# Varying an antibody Fv against a PadR-family protein

Our target is a bacterial transcription regulator, a PadR N-terminal domain-containing protein.

Target sequence: MANSMEFDGVLDKMRQELRRGAIVLAVLGQLREEHYGYSLRKALEAQGLPMDEGTLYPLIRRLQTQGLLDSEWRVESNRKKRFYRLNELGRLILTALIDEWQQMNATIQRIVGD

Starting Fv, numbered sequentially along each chain: VH: QVQLQESGPGLVKPSETLSLTCTVSGFSLSNVGLHWVRQAPGKGLEWLGVILHNKLSNYNTPFTSRLTISVDTSKNQFSLKLSSVTAADTAVYYCARRDSPHIGHWGQGTLVTVSS VL: EIVLTQSPDFQSVTPKEKVTITCRASQSVGDNLHWYQQKPDQSPKLLIKHAKTLESGIPSRFSGSGSGTDFTLTINSLEAEDAATYYCQQSYDFPRTFGQGTKLEIK

Structure prediction before any mutation:
Amino acid sequence: MANSMEFDGVLDKMRQELRRGAIVLAVLGQLREEHYGYSLRKALEAQGLPMDEGTLYPLIRRLQTQGLLDSEWRVESNRKKRFYRLNELGRLILTALIDEWQQMNATIQRIVGD
Amino acid sequence: QVQLQESGPGLVKPSETLSLTCTVSGFSLSNVGLHWVRQAPGKGLEWLGVILHNKLSNYNTPFTSRLTISVDTSKNQFSLKLSSVTAADTAVYYCARRDSPHIGHWGQGTLVTVSS
Amino acid sequence: EIVLTQSPDFQSVTPKEKVTITCRASQSVGDNLHWYQQKPDQSPKLLIKHAKTLESGIPSRFSGSGSGTDFTLTINSLEAEDAATYYCQQSYDFPRTFGQGTKLEIK
């Protein structure tokens, strides 16, 4: 049953795939400032990158396991929250990824622009 | 206790290579950045670069062609080499530890004078 | 690169007075702004990290405020030993940069 609803579904899936590569870079960039899970999600939403917990929290956990984040537990409003910030390795990785993204963007423009 | 100690020759001739060593102790090298900073007499602080124990590094833009920062984890030593020096490279050179959440232990600094 | 501009460059101050030093960044650095004290012939010493957090062993007369682009170091009730040059430094992006420094002298 190929119709306009099938087109919209495929386009939405392709949009998600296009954005997946940029999400890691955006999360790293935002973590130059201290955040816990909820505050990070709100900060990214405020900049136009809405993201659910099922995407964001596993990514934070992976970045921490890779040794890119420092974290500490803090009690706020009678709740324990884990606050995250990029460590020095994470900041060096972010710098390299920004350069890579810029080169990739230029390459893609050559391919699709004409 | 955290310690950083710079060492090297105090006098270097123009056009030659300045070589310094920073010996560290009292902390784990894992995920720790070691920065080099210099200060010309009577002037402010100038960041030169950073290296981790795994050799990932970043250098300040004016120095990318002349500066090499390296690490020998077996000796707890970091090194700086600055080639083709001029009188403008006369400064006190500091090594400094920076990592999050630990910020800021500086060595005592070592004066390097570039003179013929 | 991120330029940090301090004000004033120099200030002659009287003991027990309140002293304020400012640092302005050319772009937002969040709270990634740190303050150092350097006395004559000594290495710099960290005073304040992440804009507002006092480093262990630093007297409580020192405090920091601000975020984004505008930051302030305050010394409440200045003491003679506080005569030094003060630098701000950002860790938001590479290259790391310092302000030009603010020299405080005692009258």

All structures and binding outcomes here are computed predictions, not measurements.

## Heavy L52V

We begin with heavy L52V, shortening a CDR-H2 leucine that rests against target E88, L89 and L92. The replacement is predicted to strengthen binding, and this design becomes the incumbent, our best so far. Valine keeps those contacts, while heavy V50 now reaches target E88 and L92, and heavy L56 reaches target I93. The smaller side chain probably lets its neighbors settle closer.

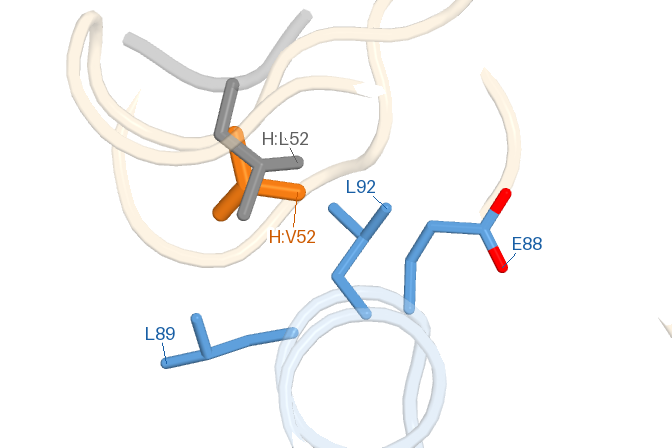
Heavy L52V, with the old side chain gray, the new one orange, and target E88, L89 and L92 blue. Throughout, dashed lines are the polar contacts of just the one model drawn; the text counts only contacts that most of the models share.

## Heavy V50D, light S91D and light F94Y

Heavy V50 lies against target E88 and L92, light S91 hydrogen-bonds through its backbone to target R91, and light F94 covers target R91 and L92. The binder bearing all three replacements is predicted to stick far worse than the incumbent. No reliable bound arrangement emerges. Burying new acids near target E88 may be costly, but we cannot isolate a cause.

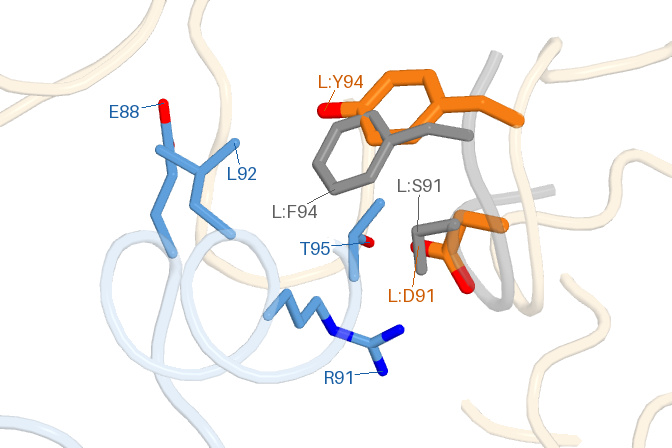
Light F94Y and S91D with target E88, R91, L92 and T95.

## Light S91G

Now we remove the side chain of light S91, whose backbone holds target R91. Looking at this replacement, the computed verdict is unfavorable. The backbone bond survives and new hydrogen bonds appear nearby, but light N32 loses its bond to target R91. Glycine may loosen the loop.

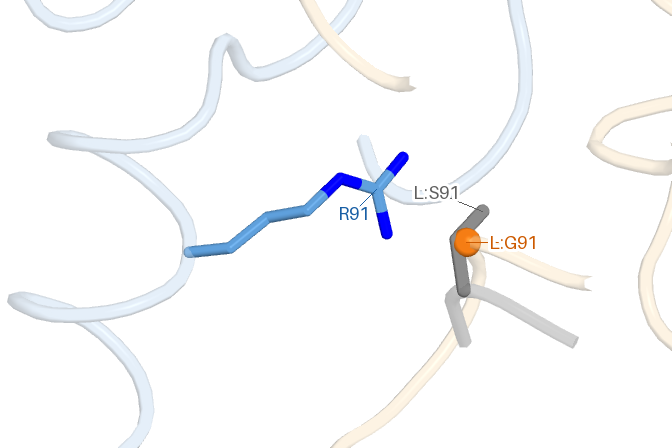
Light S91G beside target R91.

## Heavy R98S

Heavy R98, in CDR-H3, only grazes target E88. In silico, heavy R98S should raise affinity, so we carry it forward. Serine hydrogen-bonds to that glutamate, suggesting that a short, well-placed donor suits it better than a long, positively charged side chain.

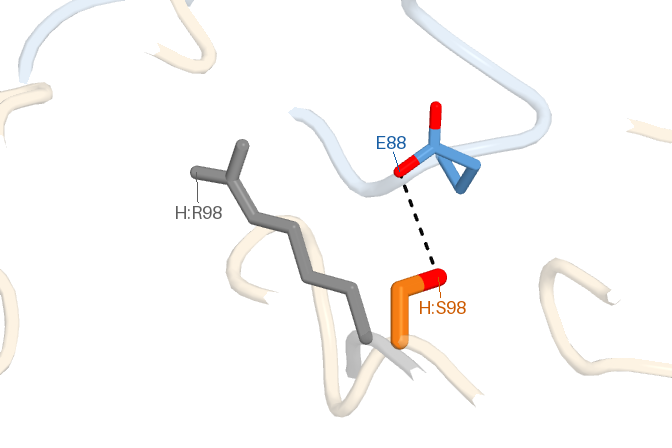
Heavy R98S beside target E88.

## Heavy N58S

Heavy N58 brushes target L92 and T95. A note on heavy N58S: predicted binding stays about level, and we keep the incumbent. Serine just skims target L92, so this position seems peripheral.

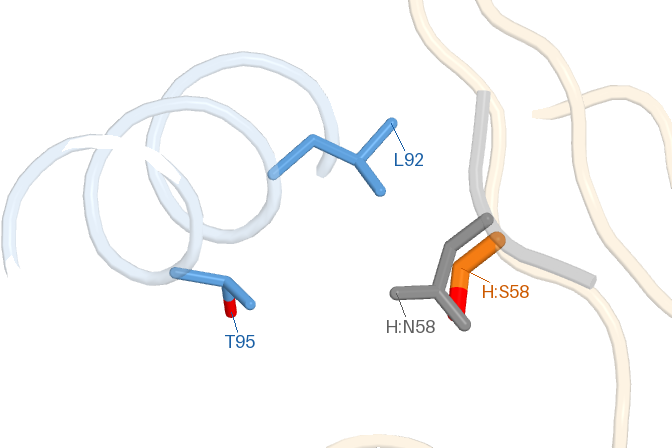
Heavy N58S with target L92 and T95.

## Heavy G33N

In CDR-H1, heavy G33 scarcely meets target E88. Heavy G33N is predicted to weaken binding. Asparagine does press against that glutamate, but heavy V50 loses target E88 and L92, and heavy L56 loses target I93. The added bulk probably props CDR-H2 away from the helix.

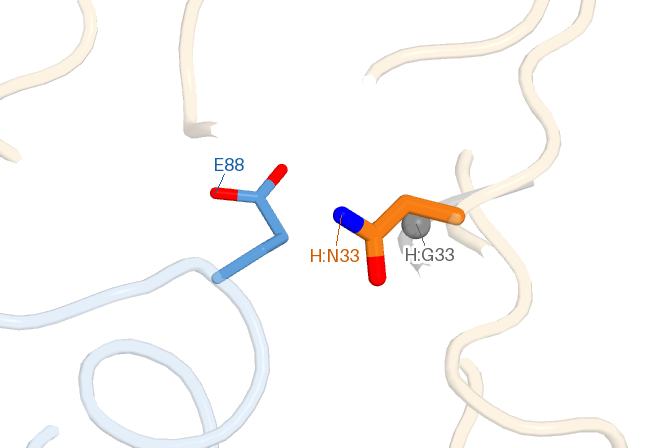
Heavy G33N beside target E88.

## Heavy S100K, light N32Y and light Y92Q

This step changes hydrogen-bonding residues: heavy S100 engages target D70, light N32 holds target R91 and the R32 backbone, and light Y92 engages target R32. The resulting binder is expected to hold far less well than the incumbent. It cannot be placed with confidence, perhaps because several polar contacts are disturbed at once.

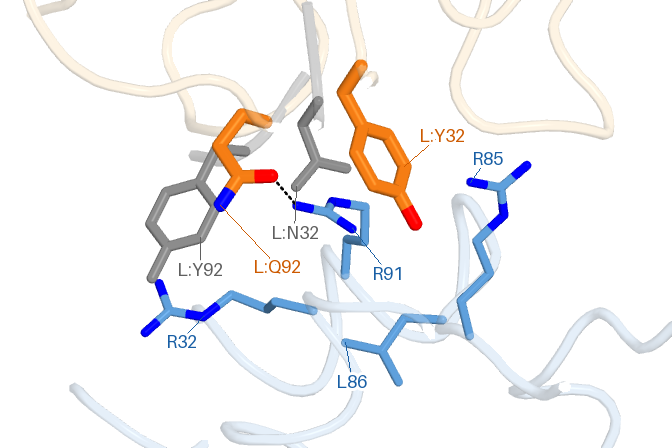
Light N32Y and Y92Q with target R32, R85, L86 and R91.

## Heavy S100T, light F94N and light R96K

Heavy S100 bonds to target D70, light F94 leans on target R91 and L92, and light R96 forms a salt bridge with target E88. For this trio, the predicted verdict is unfavorable. Threonine and lysine preserve the polar links, and light D93 gains a bridge to target R32, but asparagine hardly reaches the target. Lost aromatic packing is a plausible, unproven cause.

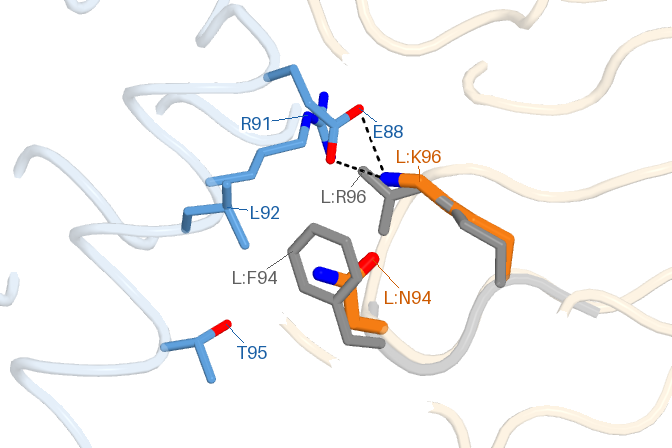
Light F94N and R96K with target E88, R91, L92 and T95.

## Heavy H35N, heavy S57F and light F94Y

Heavy H35 and S57 make only glancing contact with target E88 and L92, respectively, while light F94 covers target R91 and L92. In silico, these replacements should raise affinity, and all three enter the incumbent.

The heavy replacements remain marginal contacts. Tyrosine keeps the ring's packing and adds a hydrogen bond to target E88. Heavy D99 gains a backbone-to-backbone bond with that glutamate, though heavy V50 slips off target L92. The new hydroxyl is an appealing explanation, but the credit belongs to the set.

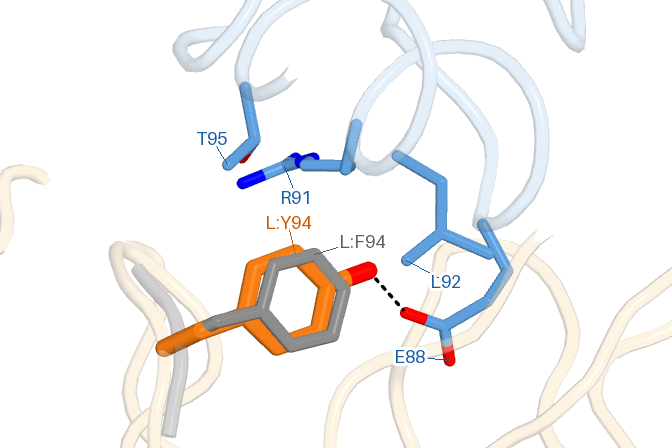
Light F94Y with target E88, R91, L92 and T95.

## Heavy F57L, heavy S100F and light D31E

Heavy F57 skims target L92, heavy S100 bonds to target D70, and light D31 bridges to target R85 while sitting near the like-charged target E34. With these replacements, the binder is predicted to stick far worse than the incumbent. Phenylalanine lies against target D70 and N87 without the hydrogen bond, glutamate drops the bridge, and heavy D99 releases target E88. A bulky ring may displace CDR-H3.

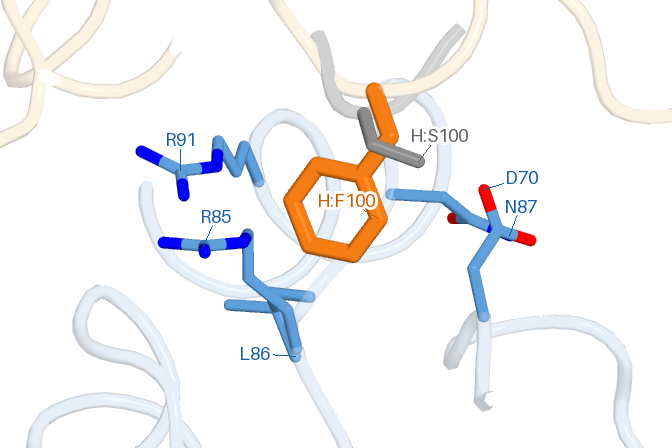
Heavy S100F with target D70, N87 and their neighbors.

## Heavy P101N

Heavy P101 nestles against target E88 and R91. Looking at heavy P101N, the modelled verdict is unfavorable. Asparagine gives up target E88, yet touches target R85 and hydrogen-bonds to target R91 and the L86 backbone. The contacts alone don't explain the decline; proline's rigidity may matter.

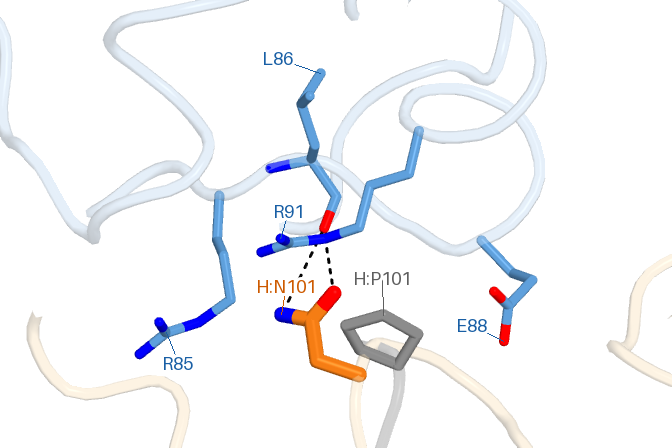
Heavy P101N with target R85, L86, E88 and R91.

## Light D31H, N32Y and H50W

Light D31 and H50 both engage target R85, and light N32 bonds to target R32 and R91. In silico, these three replacements should lower affinity sharply. There is no dependable complex to inspect, but larger rings might crowd this polar patch.

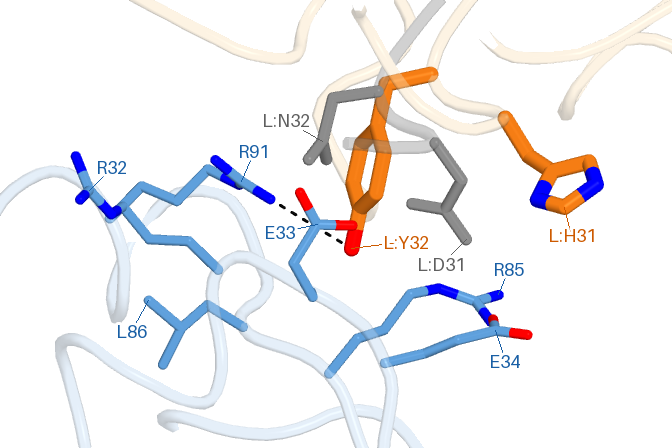
Light N32Y and D31H with target residues including R32, R85 and R91.

## Heavy V52Y

We return to heavy V52, which touches target E88, L89 and L92. A note on heavy V52Y: predicted binding goes down. Tyrosine keeps the leucines but loses the glutamate, and heavy H53 comes off target L89. Since valine also beats leucine here, space appears tight.

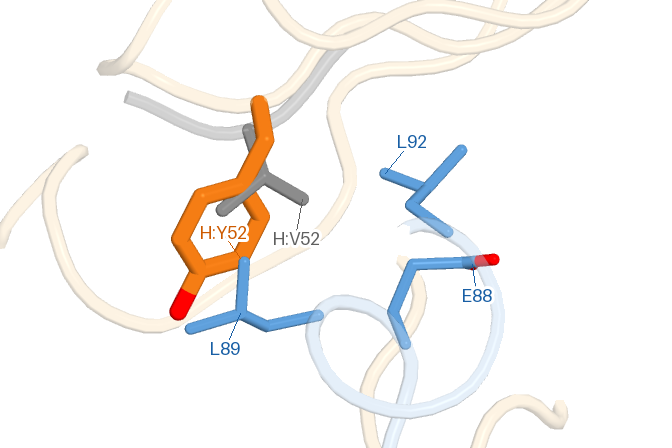
Heavy V52Y with target E88, L89 and L92.

## Heavy L56Y, heavy S98G and light Y92G

Heavy L56 rests on target L92 and I93, heavy S98 bonds to target E88, and light Y92 holds target R32. Together, the replacements leave predicted binding roughly unchanged, and the incumbent stays. Neither glycine keeps steady contact, and heavy D99 loses its backbone bond, but the new tyrosine extends to target L89. Broader packing may offset the losses.

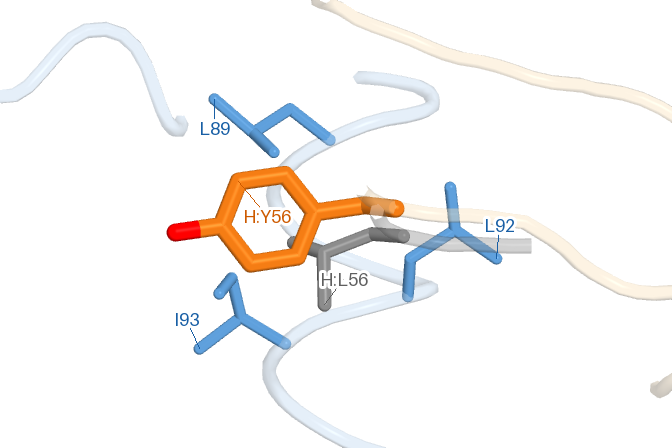
Heavy L56Y with target L89, L92 and I93.

## Heavy N35K, light D31W and light H50E

Heavy N35 grazes target E88, while light D31 bridges to target R85 and light H50 lies against it. This step is predicted to weaken binding greatly. Lysine and glutamate form salt bridges with target E88 and R85, respectively, but tryptophan forfeits the old bridge, and heavy D99 and P101 lose target E88. New charge pairs apparently cannot compensate for a disturbed CDR-H3.

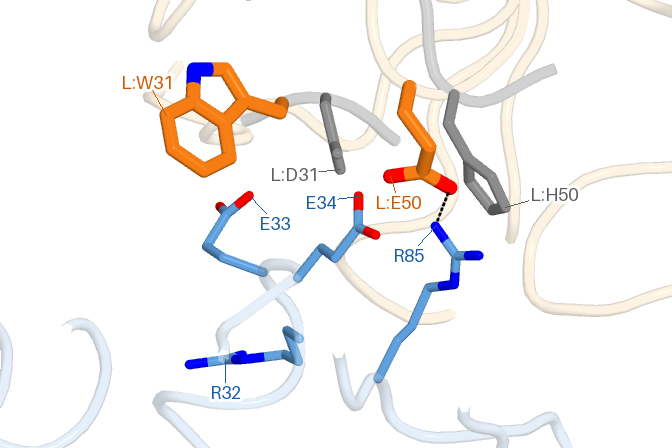
Light D31W and H50E with target R32, E33, E34 and R85.

## Heavy S98P, light N32E and light Y92W

Heavy S98 hydrogen-bonds to target E88, light N32 to target R32 and R91, and light Y92 to target R32. The binder bearing these replacements is expected to stick worse than the incumbent. Glutamate bridges to target R85 and R91, and tryptophan covers target R32 and E33. However, proline loses serine's bond, and heavy D99 and P101 again release target E88, which may outweigh those gains.

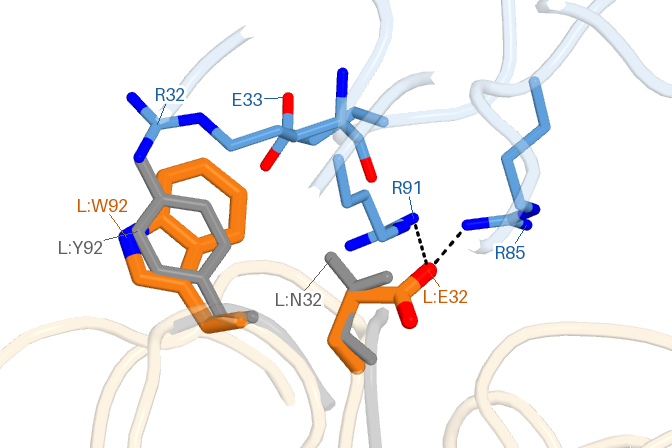
Light N32E and Y92W with target R32, E33, R85 and R91.

## Light D31M

Light D31 pairs with target R85, close to the acidic target E34. For light D31M, the computed verdict is about neutral, so the incumbent stands. The bridge disappears, while the methionine backbone and light N32 hydrogen-bond to target E33. These bonds, with less repulsion, may balance the loss.

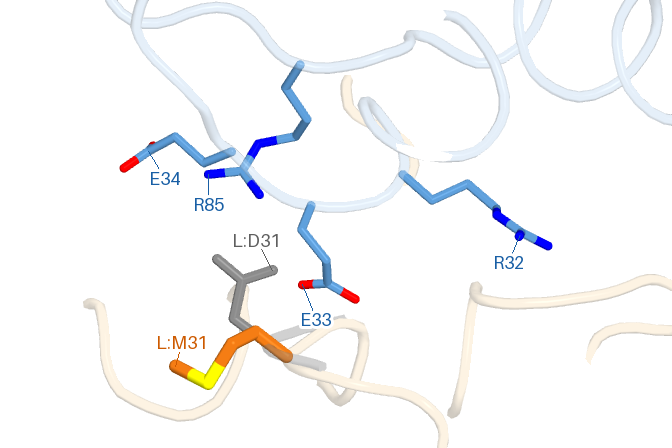
Light D31M with target R32, E33, E34 and R85.

## The overall best and what the target favors

The best design in this series carries heavy H35N, L52V, S57F and R98S with light F94Y. It is predicted to bind far better than the start, through a confidently modelled interface.

Its sequence: VH: QVQLQESGPGLVKPSETLSLTCTVSGFSLSNVGLNWVRQAPGKGLEWLGVIVHNKLFNYNTPFTSRLTISVDTSKNQFSLKLSSVTAADTAVYYCARSDSPHIGHWGQGTLVTVSS VL: EIVLTQSPDFQSVTPKEKVTITCRASQSVGDNLHWYQQKPDQSPKLLIKHAKTLESGIPSRFSGSGSGTDFTLTINSLEAEDAATYYCQQSYDYPRTFGQGTKLEIK

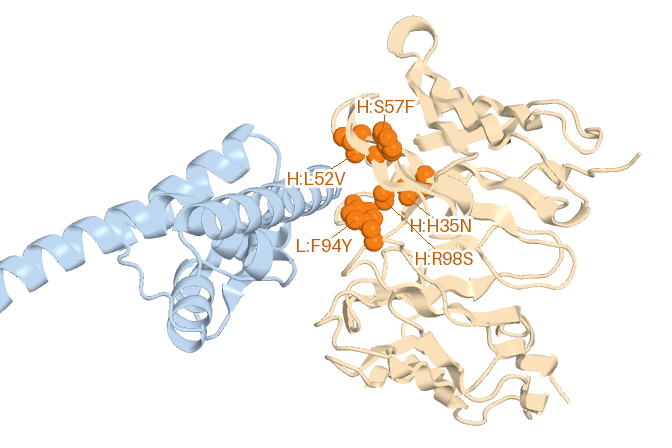
The whole final complex, with the target pale blue, the binder pale orange, and side chains that differ from the start as orange spheres.

So what do the predictions favor? Chiefly, a close fit around the target helix bearing E88, L89, R91 and L92. Target E88 takes a short hydrogen-bond donor at heavy 98, a backbone bond from heavy D99 and a positive charge at light 96. Packing on this helix favors compact valine at heavy 52, proline at heavy 101 and, apparently, a sizeable hydrophobic residue at heavy 56. Light 94 seems to want an aromatic ring, with tyrosine also reaching target E88.

Around that core, the favored design keeps small polar side chains: heavy S100 for target D70, and light N32 for target R32 and R91. The salt bridge from light D31 looks replaceable.

The predictions argue against added bulk at heavy 33 or 52 and glycine at light 91. Large residues at heavy 100 or light 32 also fare poorly, though we see them only in combinations. Above all, extra salt bridges or hydrogen bonds do not improve predicted binding when CDR-H3 loses its hold on target E88.